Minibinder mutations against an archaeal ArnR1-like protein

The binder covered a surface of helices, strands and a connecting loop on its target, an archaeal ArnR1-like winged helix-turn-helix domain-containing protein. A tryptophan stood at the end of one helix, and the loop after it mixed charged and aromatic side chains. All structures and outcomes described here came from computational prediction and assessment of the interface, not from measurement.

Target sequence: MSLEFLTRSDVREILFELMWGDRFVRDLKTKTSSDDEFIEIKKRLLEDELVYDLRGDNNSPYLSLTDKGVAIVNRLYEVERILEGEDIDAD

Starting binder: NYSRKERLDLLDEYYKEYKETKDKEIIKELFTSGAFGGSKDLVNYREKNGILEEKFEKLYRRMKR

Structure prediction before any mutation:
Amino acid sequence: MSLEFLTRSDVREILFELMWGDRFVRDLKTKTSSDDEFIEIKKRLLEDELVYDLRGDNNSPYLSLTDKGVAIVNRLYEVERILEGEDIDAD
Amino acid sequence: NYSRKERLDLLDEYYKEYKETKDKEIIKELFTSGAFGGSKDLVNYREKNGILEEKFEKLYRRMKR
Repeated sequence: MSLEFLTRSDVREILFELMWGDRFVRDLKTKTSSDDEFIEIKKRLLEDELVYDLRGDNNSPYLSLTDKGVAIVNRLYEVERILEGEDIDAD
Repeated sequence: NYSRKERLDLLDEYYKEYKETKDKEIIKELFTSGAFGGSKDLVNYREKNGILEEKFEKLYRRMKR
């Protein structure tokens, strides 16, 4: 997975939503411009093992972060905090 | 409309209350709150499968390090 992919605003919004809990696919699709774009993003997240593609009640699809996904999202969040002027411990 | 700090403060409050009471409804209340945005149906499903407490402990540990 390229760093360019992780800089996309729709990808970041999806990953940051998942940081706070699992989400139905229907609720994540609203973060993308189209269903086709969401399908591509999900495919790439699955290929790099950042998410599990799961089914809940009534066979409703939902995503959950893998341990690798959590690690990536936390680092991405830290980078964004630094870029926004948060104090950093450079020591 | 919630900042990371606001979510972390809320997580800390709910974690402390859960550890004092052992009331698993505290976990569900947090995940379905406006700050965490989880669907009630999905949170209830994960509770039925016995993994909600594990996810809560992992979230707290990872976000407070």

At the start, binder residues R4, R7 and L8 of helix 1, F36 of a loop and M63 of helix 4 gathered around target W20. In helix 3, binder L42 lay against target D22, R23, F24 and Y62. Binder R46 and K55 both formed salt bridges with target D22. Each candidate was made from the best design so far, called the incumbent, and compared with it.

Candidate 1. Mutating R to W at position 7, in helix 1, gave a poorer predicted binder. The arginine had rested against target W20, a pairing in which a positive charge can interact favorably with an aromatic ring. The candidate could not be placed reliably on the target, so the contacts of the new tryptophan were unknown.

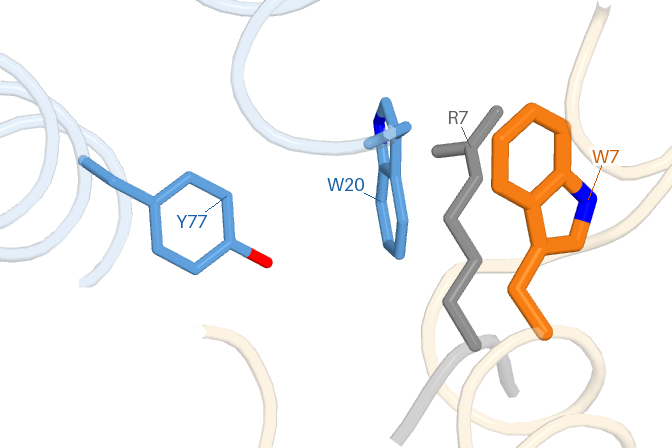
R to W at position 7, with the old side chain in gray, the new one in orange and target W20 and Y77 in blue. Here and below, any dashes link polar atoms that lie close in one sampled model; a bond that most other predictions lack is treated as absent in the text.

Candidate 2. With R to L at position 7, the design was a far poorer predicted binder. Leucine offered a shorter, uncharged side chain where arginine had met target W20, and no dependable binding arrangement emerged. Hydrophobic character alone was apparently no substitute for arginine's reach or charge.

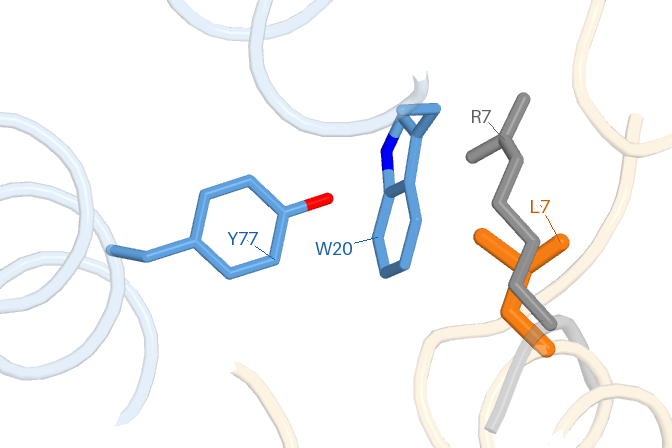
R to L at position 7 near target W20 and Y77, with the candidate overlaid on the incumbent's pose.

Candidate 3. R to E at position 4, also in helix 1, made a poorer predicted binder. Binder R4 had lain against target W20, Y77 and R81, close to the like charge of R81. Glutamate could in principle have turned that repulsion into attraction, but the complex was too uncertain to show such a pair. Arginine's packing against the aromatic rings may have mattered more than the repulsion.

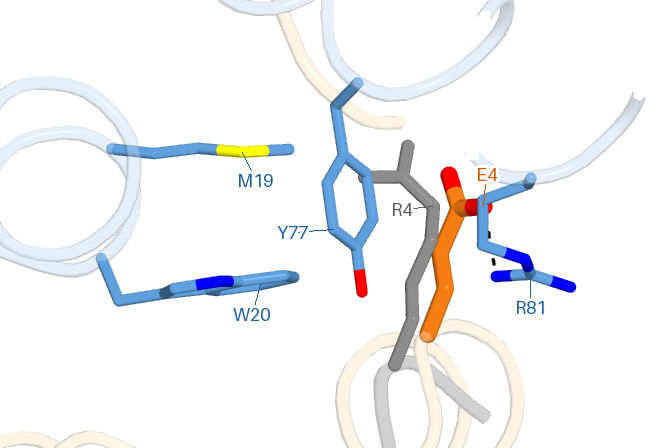
R to E at position 4, shown with target M19, W20, Y77 and R81.

Candidate 4. Combining Y to I at position 45 with R to K at position 65 left predicted binding about the same. In helix 3, the tyrosine had covered target G56 and D57, whereas isoleucine reached only G56. Neither residue at the binder's terminal position 65 made a lasting contact. Binder R46 also lost its packing against target D22, and binder K55 its hydrogen bond to target S64. These contacts appeared dispensable, and the starting design remained the incumbent.

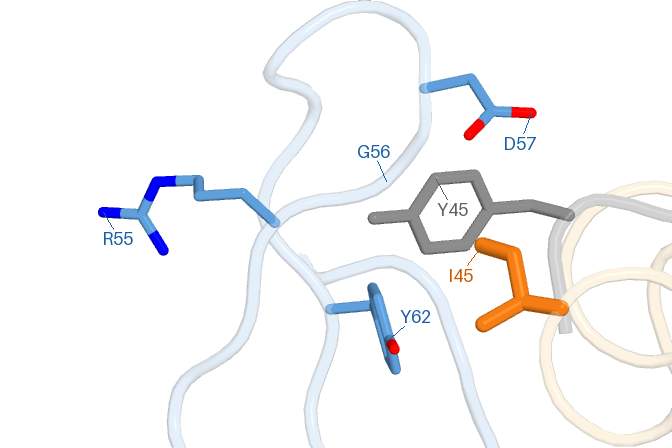
Y to I at position 45, shown with target R55, G56, D57 and Y62.

Candidate 5. Changing R to M at position 7 produced a poorer predicted binder. Methionine is long and flexible, like the arginine that had leaned on target W20, but has no charged tip. Its placement was uncertain, though the outcome suggested that a flexible chain supplied only part of what arginine offered.

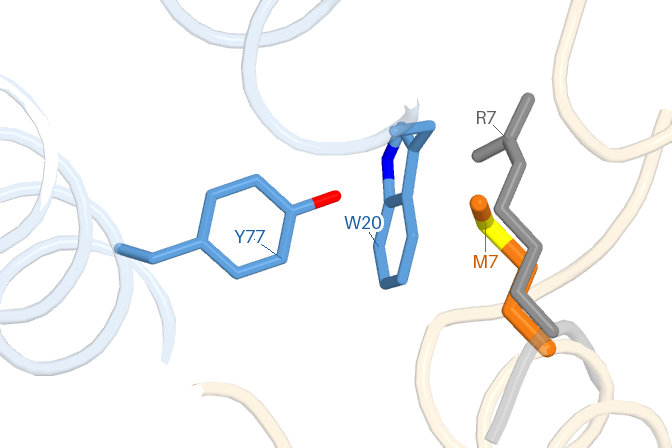
R to M at position 7 near target W20 and Y77, with the candidate superimposed on the incumbent's pose.

Candidate 6. G to I at position 38 and N to K at position 44 together yielded a poorer predicted binder. The loop glycine had only grazed target R23, and the asparagine in helix 3 had no consistent partner on the target. The new complex could not be modelled with confidence. The contacts did not explain the decline, and neither mutation could be singled out.

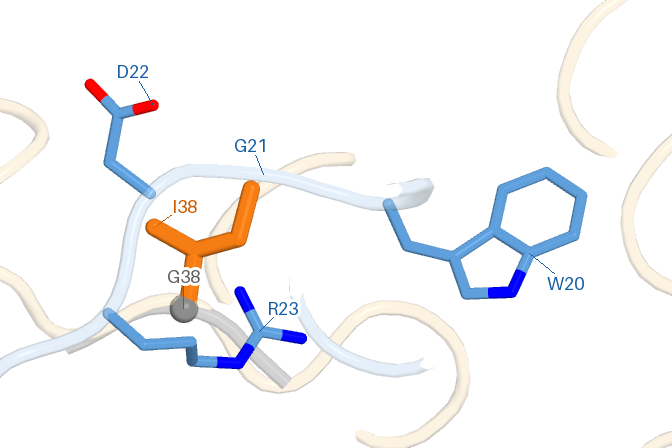
G to I at position 38 near target W20, G21, D22 and R23, with the candidate overlaid on the incumbent's pose.

Candidate 7. After M to A at position 63, in helix 4, the design was a comparable predicted binder. Methionine had touched target M19 and W20, while the small alanine kept only W20. Binder L59 now met W20 as well, and binder R62 settled against target D67, although binder K55 lost its hydrogen bond to target S64. Neighboring residues may have made up for the missing bulk. The mutation was not kept.

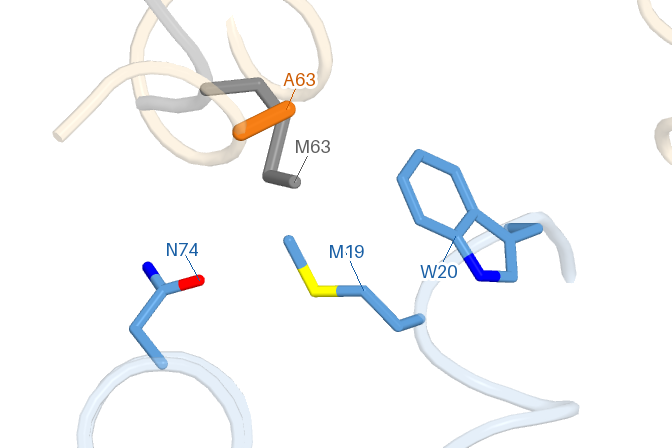
M to A at position 63, shown with target M19, W20 and N74.

Candidate 8. L to E at position 42, in helix 3, made little difference to predicted binding. Leucine had fitted against target D22, R23, F24 and Y62, but glutamate retained only Y62, and the binder shifted. Binder R4 gained a hydrogen bond to target Y77, and binder R7 formed a salt bridge with target E17 while nearing the like charge of target R23. Packing was lost between binder Y45 and target G56 and D57, and between binder R46 and target D22. Gains in helix 1 may have offset losses in helix 3, and the incumbent stayed.

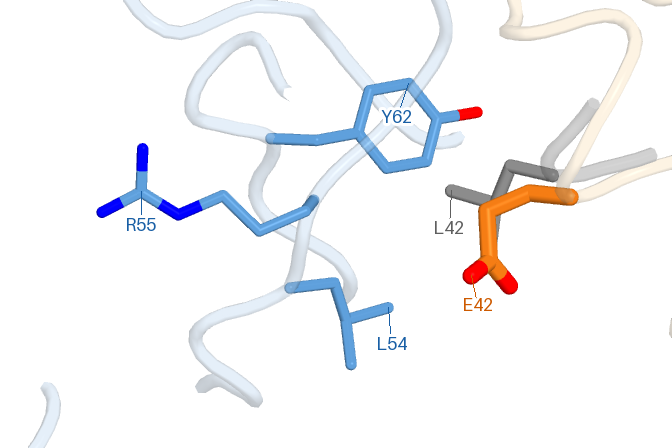
L to E at position 42 near target L54, R55 and Y62, with the earlier binder laid over the new pose.

Candidate 9. Mutating R to I at position 46, in helix 3, gave a far better predicted binder. Arginine had lain against target D22, formed a salt bridge with it and hydrogen-bonded to target Y62. Isoleucine kept just the packing against D22, and binder K55 now pressed against that aspartate in addition to pairing with its charge. One reading was that K55 already met D22's need for a positive partner, so a compact neighbor suited it better than another long, charged one. This candidate became the incumbent.

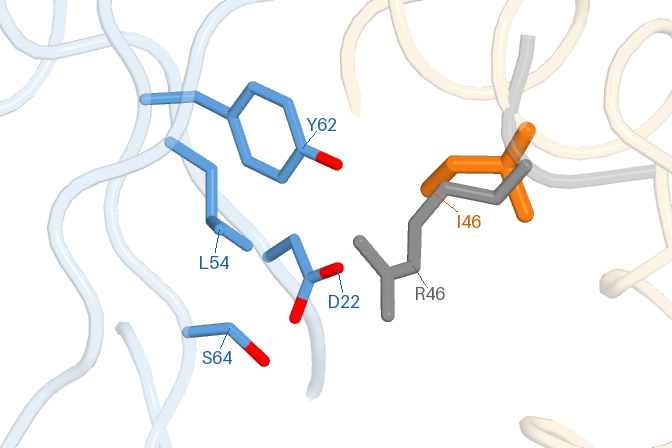
R to I at position 46, shown with target D22, L54, Y62 and S64.

Candidate 10. With K to H at position 48, the design was neither a better nor a poorer predicted binder. This helix 3 position had no persistent target contact as either lysine or histidine, which probably accounted for its tolerance. The lysine was retained.

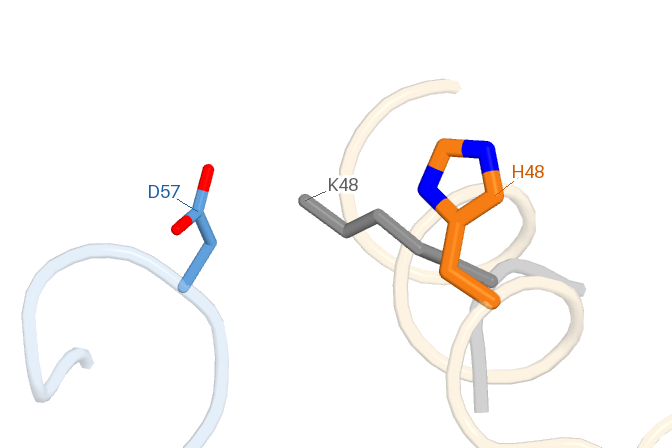
K to H at position 48, shown with target D57.

Candidate 11. R to I at position 7 resulted in a poorer predicted binder. Isoleucine still touched target W20, but binder R4 and L8 both lost contact with that residue. The short, branched side chain may have changed how helix 1 sat against the ring. As with tryptophan, leucine and methionine, a hydrophobic residue did not make up for the arginine.

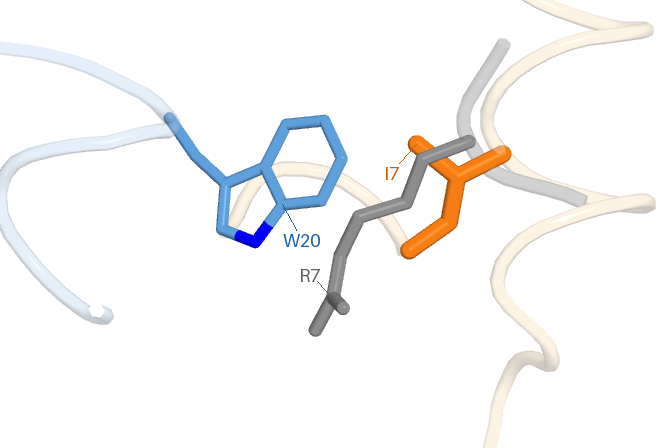
R to I at position 7, shown with target W20.

Candidate 12. The pairing of F to W at position 36 and L to Y at position 42 was a far poorer predicted binder. In the loop, tryptophan preserved phenylalanine's packing against target W20 and its backbone hydrogen bond to target R23. Tyrosine kept leucine's contacts with target D22, F24 and Y62 and added a hydrogen bond to D22, but lost R23. Binder D41 gained a salt bridge with target R26. However, binder L8 came away from W20, and binder I46 and K55 no longer packed against D22. The larger side chains may have disturbed the surrounding fit, though their effects could not be separated.

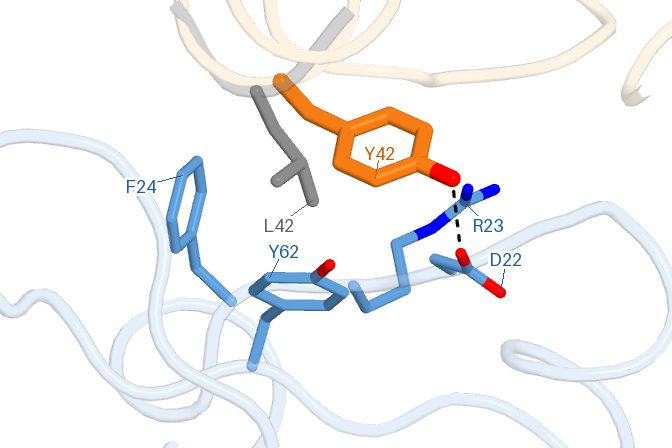
L to Y at position 42, shown with target D22, R23, F24 and Y62.

Candidate 13. L to I at position 42, together with K to R at position 55 in helix 4, made a far poorer predicted binder. Both original residues had contacted target D22, with the leucine also lying along target R23, F24 and Y62. No trustworthy placement was found for the candidate. Although chemically conservative, these mutations altered branching and bulk around the same aspartate, which may have spoiled a close fit.

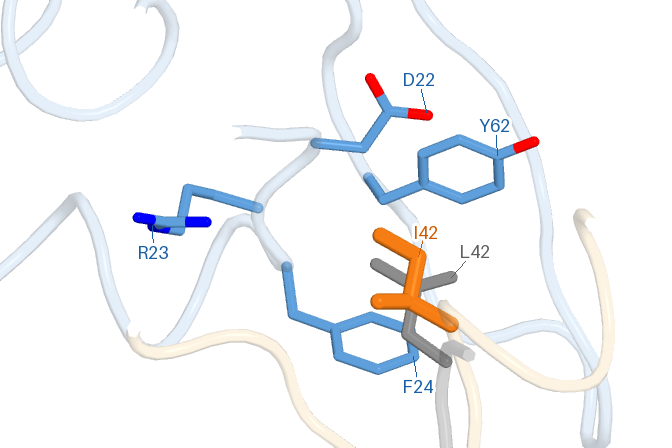
L to I at position 42, shown with target D22, R23, F24 and Y62.

Candidate 14. On its own, K to R at position 55 gave a poorer predicted binder. Arginine maintained the salt bridge with target D22 but lost lysine's packing against it and the hydrogen bond to target S64. Shape therefore seemed to matter as well as charge. The decline was smaller than in candidate 13, suggesting that isoleucine at position 42 had added a cost there.

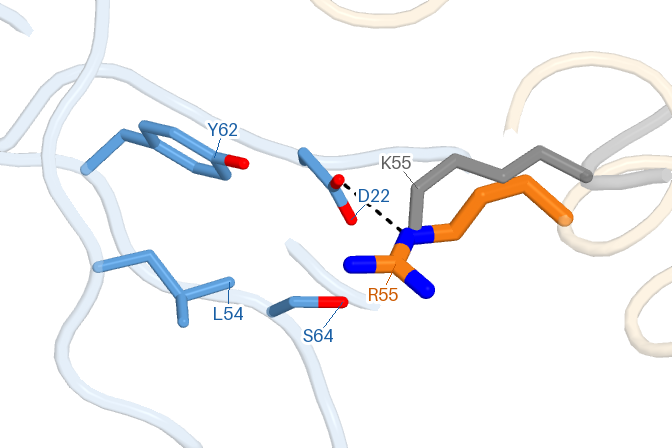
K to R at position 55, shown with target D22, L54, Y62 and S64.

Candidate 15. Introducing G to Q at position 37, in the loop, and D to W at position 41, in helix 3, produced a far poorer predicted binder. Both before and after, position 37 only brushed target R23 and position 41 only brushed target F24. The contacts left the result unexplained, although a loss of glycine's backbone freedom was one possibility.

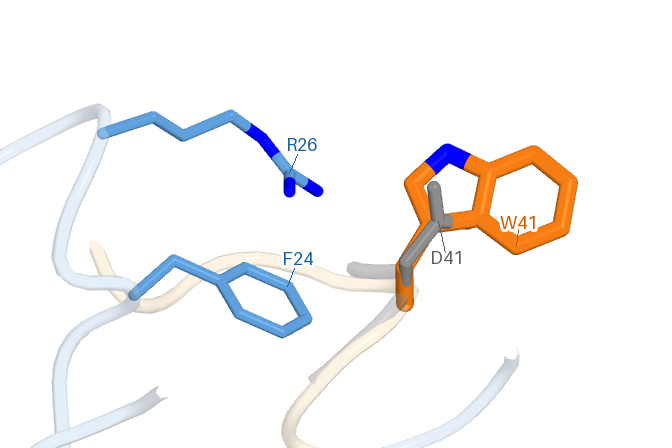
D to W at position 41, shown with target F24 and R26.

Candidate 16. L to R at position 42 led to a far poorer predicted binder. Arginine formed a salt bridge with target D22 and stayed against target Y62, but gave up leucine's packing along target D22, R23 and F24. The binder moved, its R7 pairing with target E17 while its I46 and K55 lost their packing against D22. The new charge pairs apparently did not repay the loss of fit around the target's loop.

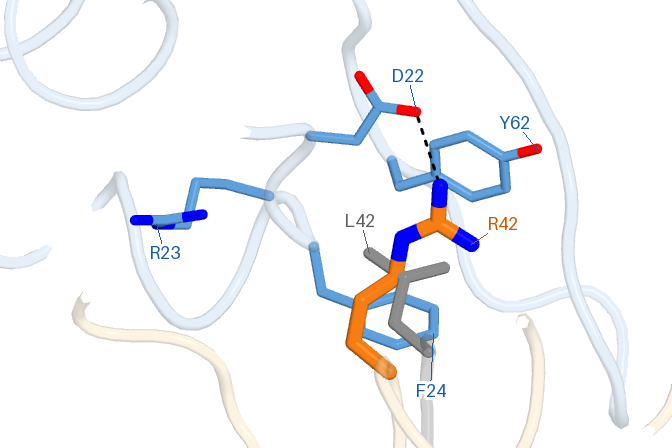
L to R at position 42, shown with target D22, R23, F24 and Y62.

Candidate 17. With L to K at position 42 and K to N at position 55, the design was a far poorer predicted binder. These mutations put a charge where leucine had met the target's loop and removed the charge that had paired with target D22. Either could have been responsible, and the modelled complex was too uncertain to reveal new contacts.

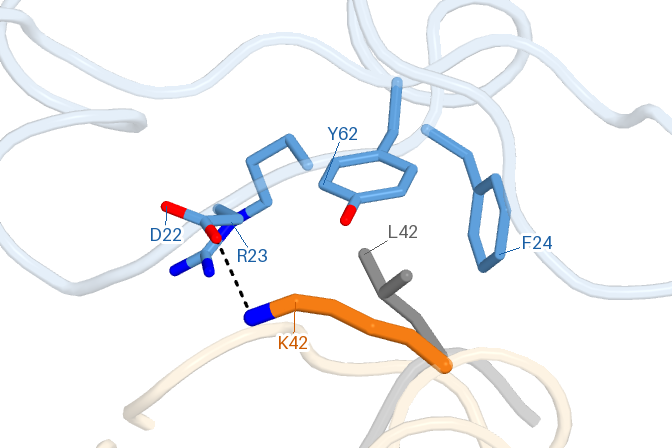
L to K at position 42, shown with target D22, R23, F24 and Y62.

Candidate 18. D to E at position 41 and I to H at position 46 together yielded a better predicted binder. Aspartate had scarcely reached target F24, whereas glutamate, one carbon longer, lay against it and formed a salt bridge with target R26. Histidine kept isoleucine's packing against target D22 and added a hydrogen bond to target Y62, though binder Y45 lost contact with that tyrosine. In helix 4, binder L59 met target W20, and binder R62 touched target M19 and hydrogen-bonded to the backbone of target L18. Adding polar contacts while preserving the fit at D22 plausibly helped, but neither mutation was tested alone. Both were carried into the new incumbent.

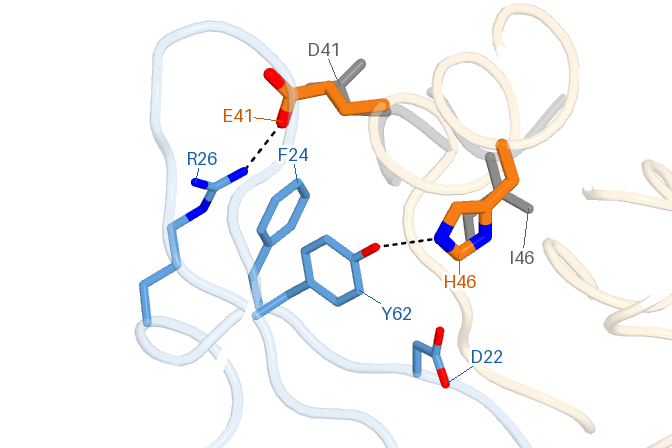
D to E at position 41 and I to H at position 46, shown with target D22, F24, R26 and Y62.

Candidate 19. Combining R to Y at position 4 with G to I at position 38 gave a predicted binder on a par with the incumbent. Tyrosine kept arginine's contacts with target W20 and Y77 and extended to target M19 and R81. Isoleucine rested on target G21, where glycine had only skimmed target R23, and binder R62 lost its packing against M19. The added contact brought no clear benefit, and neither mutation was adopted.

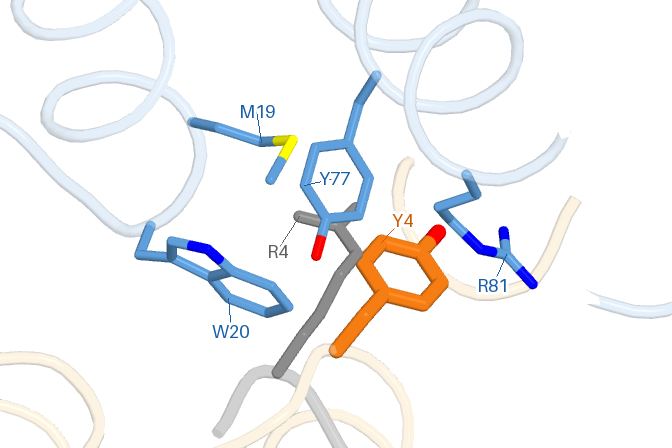
R to Y at position 4, shown with target M19, W20, Y77 and R81.

The best design overall was candidate 18, a far better predicted binder than the starting design, with a confidently modelled interface. Its net mutations were D to E at position 41 and R to H at position 46.

Final binder: NYSRKERLDLLDEYYKEYKETKDKEIIKELFTSGAFGGSKELVNYHEKNGILEEKFEKLYRRMKR

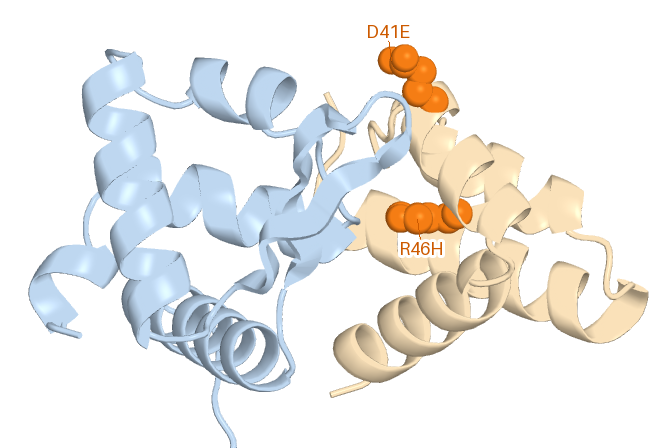
The whole final complex, with the target in pale blue, the binder in pale orange and the side chains that differ from the start as orange spheres.

The predictions favored a binder that enclosed target W20, using binder R4, R7, L8, F36, L59 and M63. Arginine was preferred at position 7 over every hydrophobic replacement tried. Position 4 seemed to suit a large side chain able to lie against aromatic rings, either arginine or, in a paired mutation, tyrosine. Position 63 tolerated alanine.

Along the target's loop, the predictions favored leucine at binder position 42 and lysine at position 55, the latter supplying both packing and a charge partner for target D22. Position 46 did better with a side chain more compact than arginine: isoleucine, or histidine accompanied by a glutamate at position 41 that reached target F24 and R26. The changes they argued against were hydrophobic residues at position 7, glutamate at position 4, arginine at position 42 or 55, and new polar contacts gained at the expense of the close packing of binder residues 46 and 55 against target D22.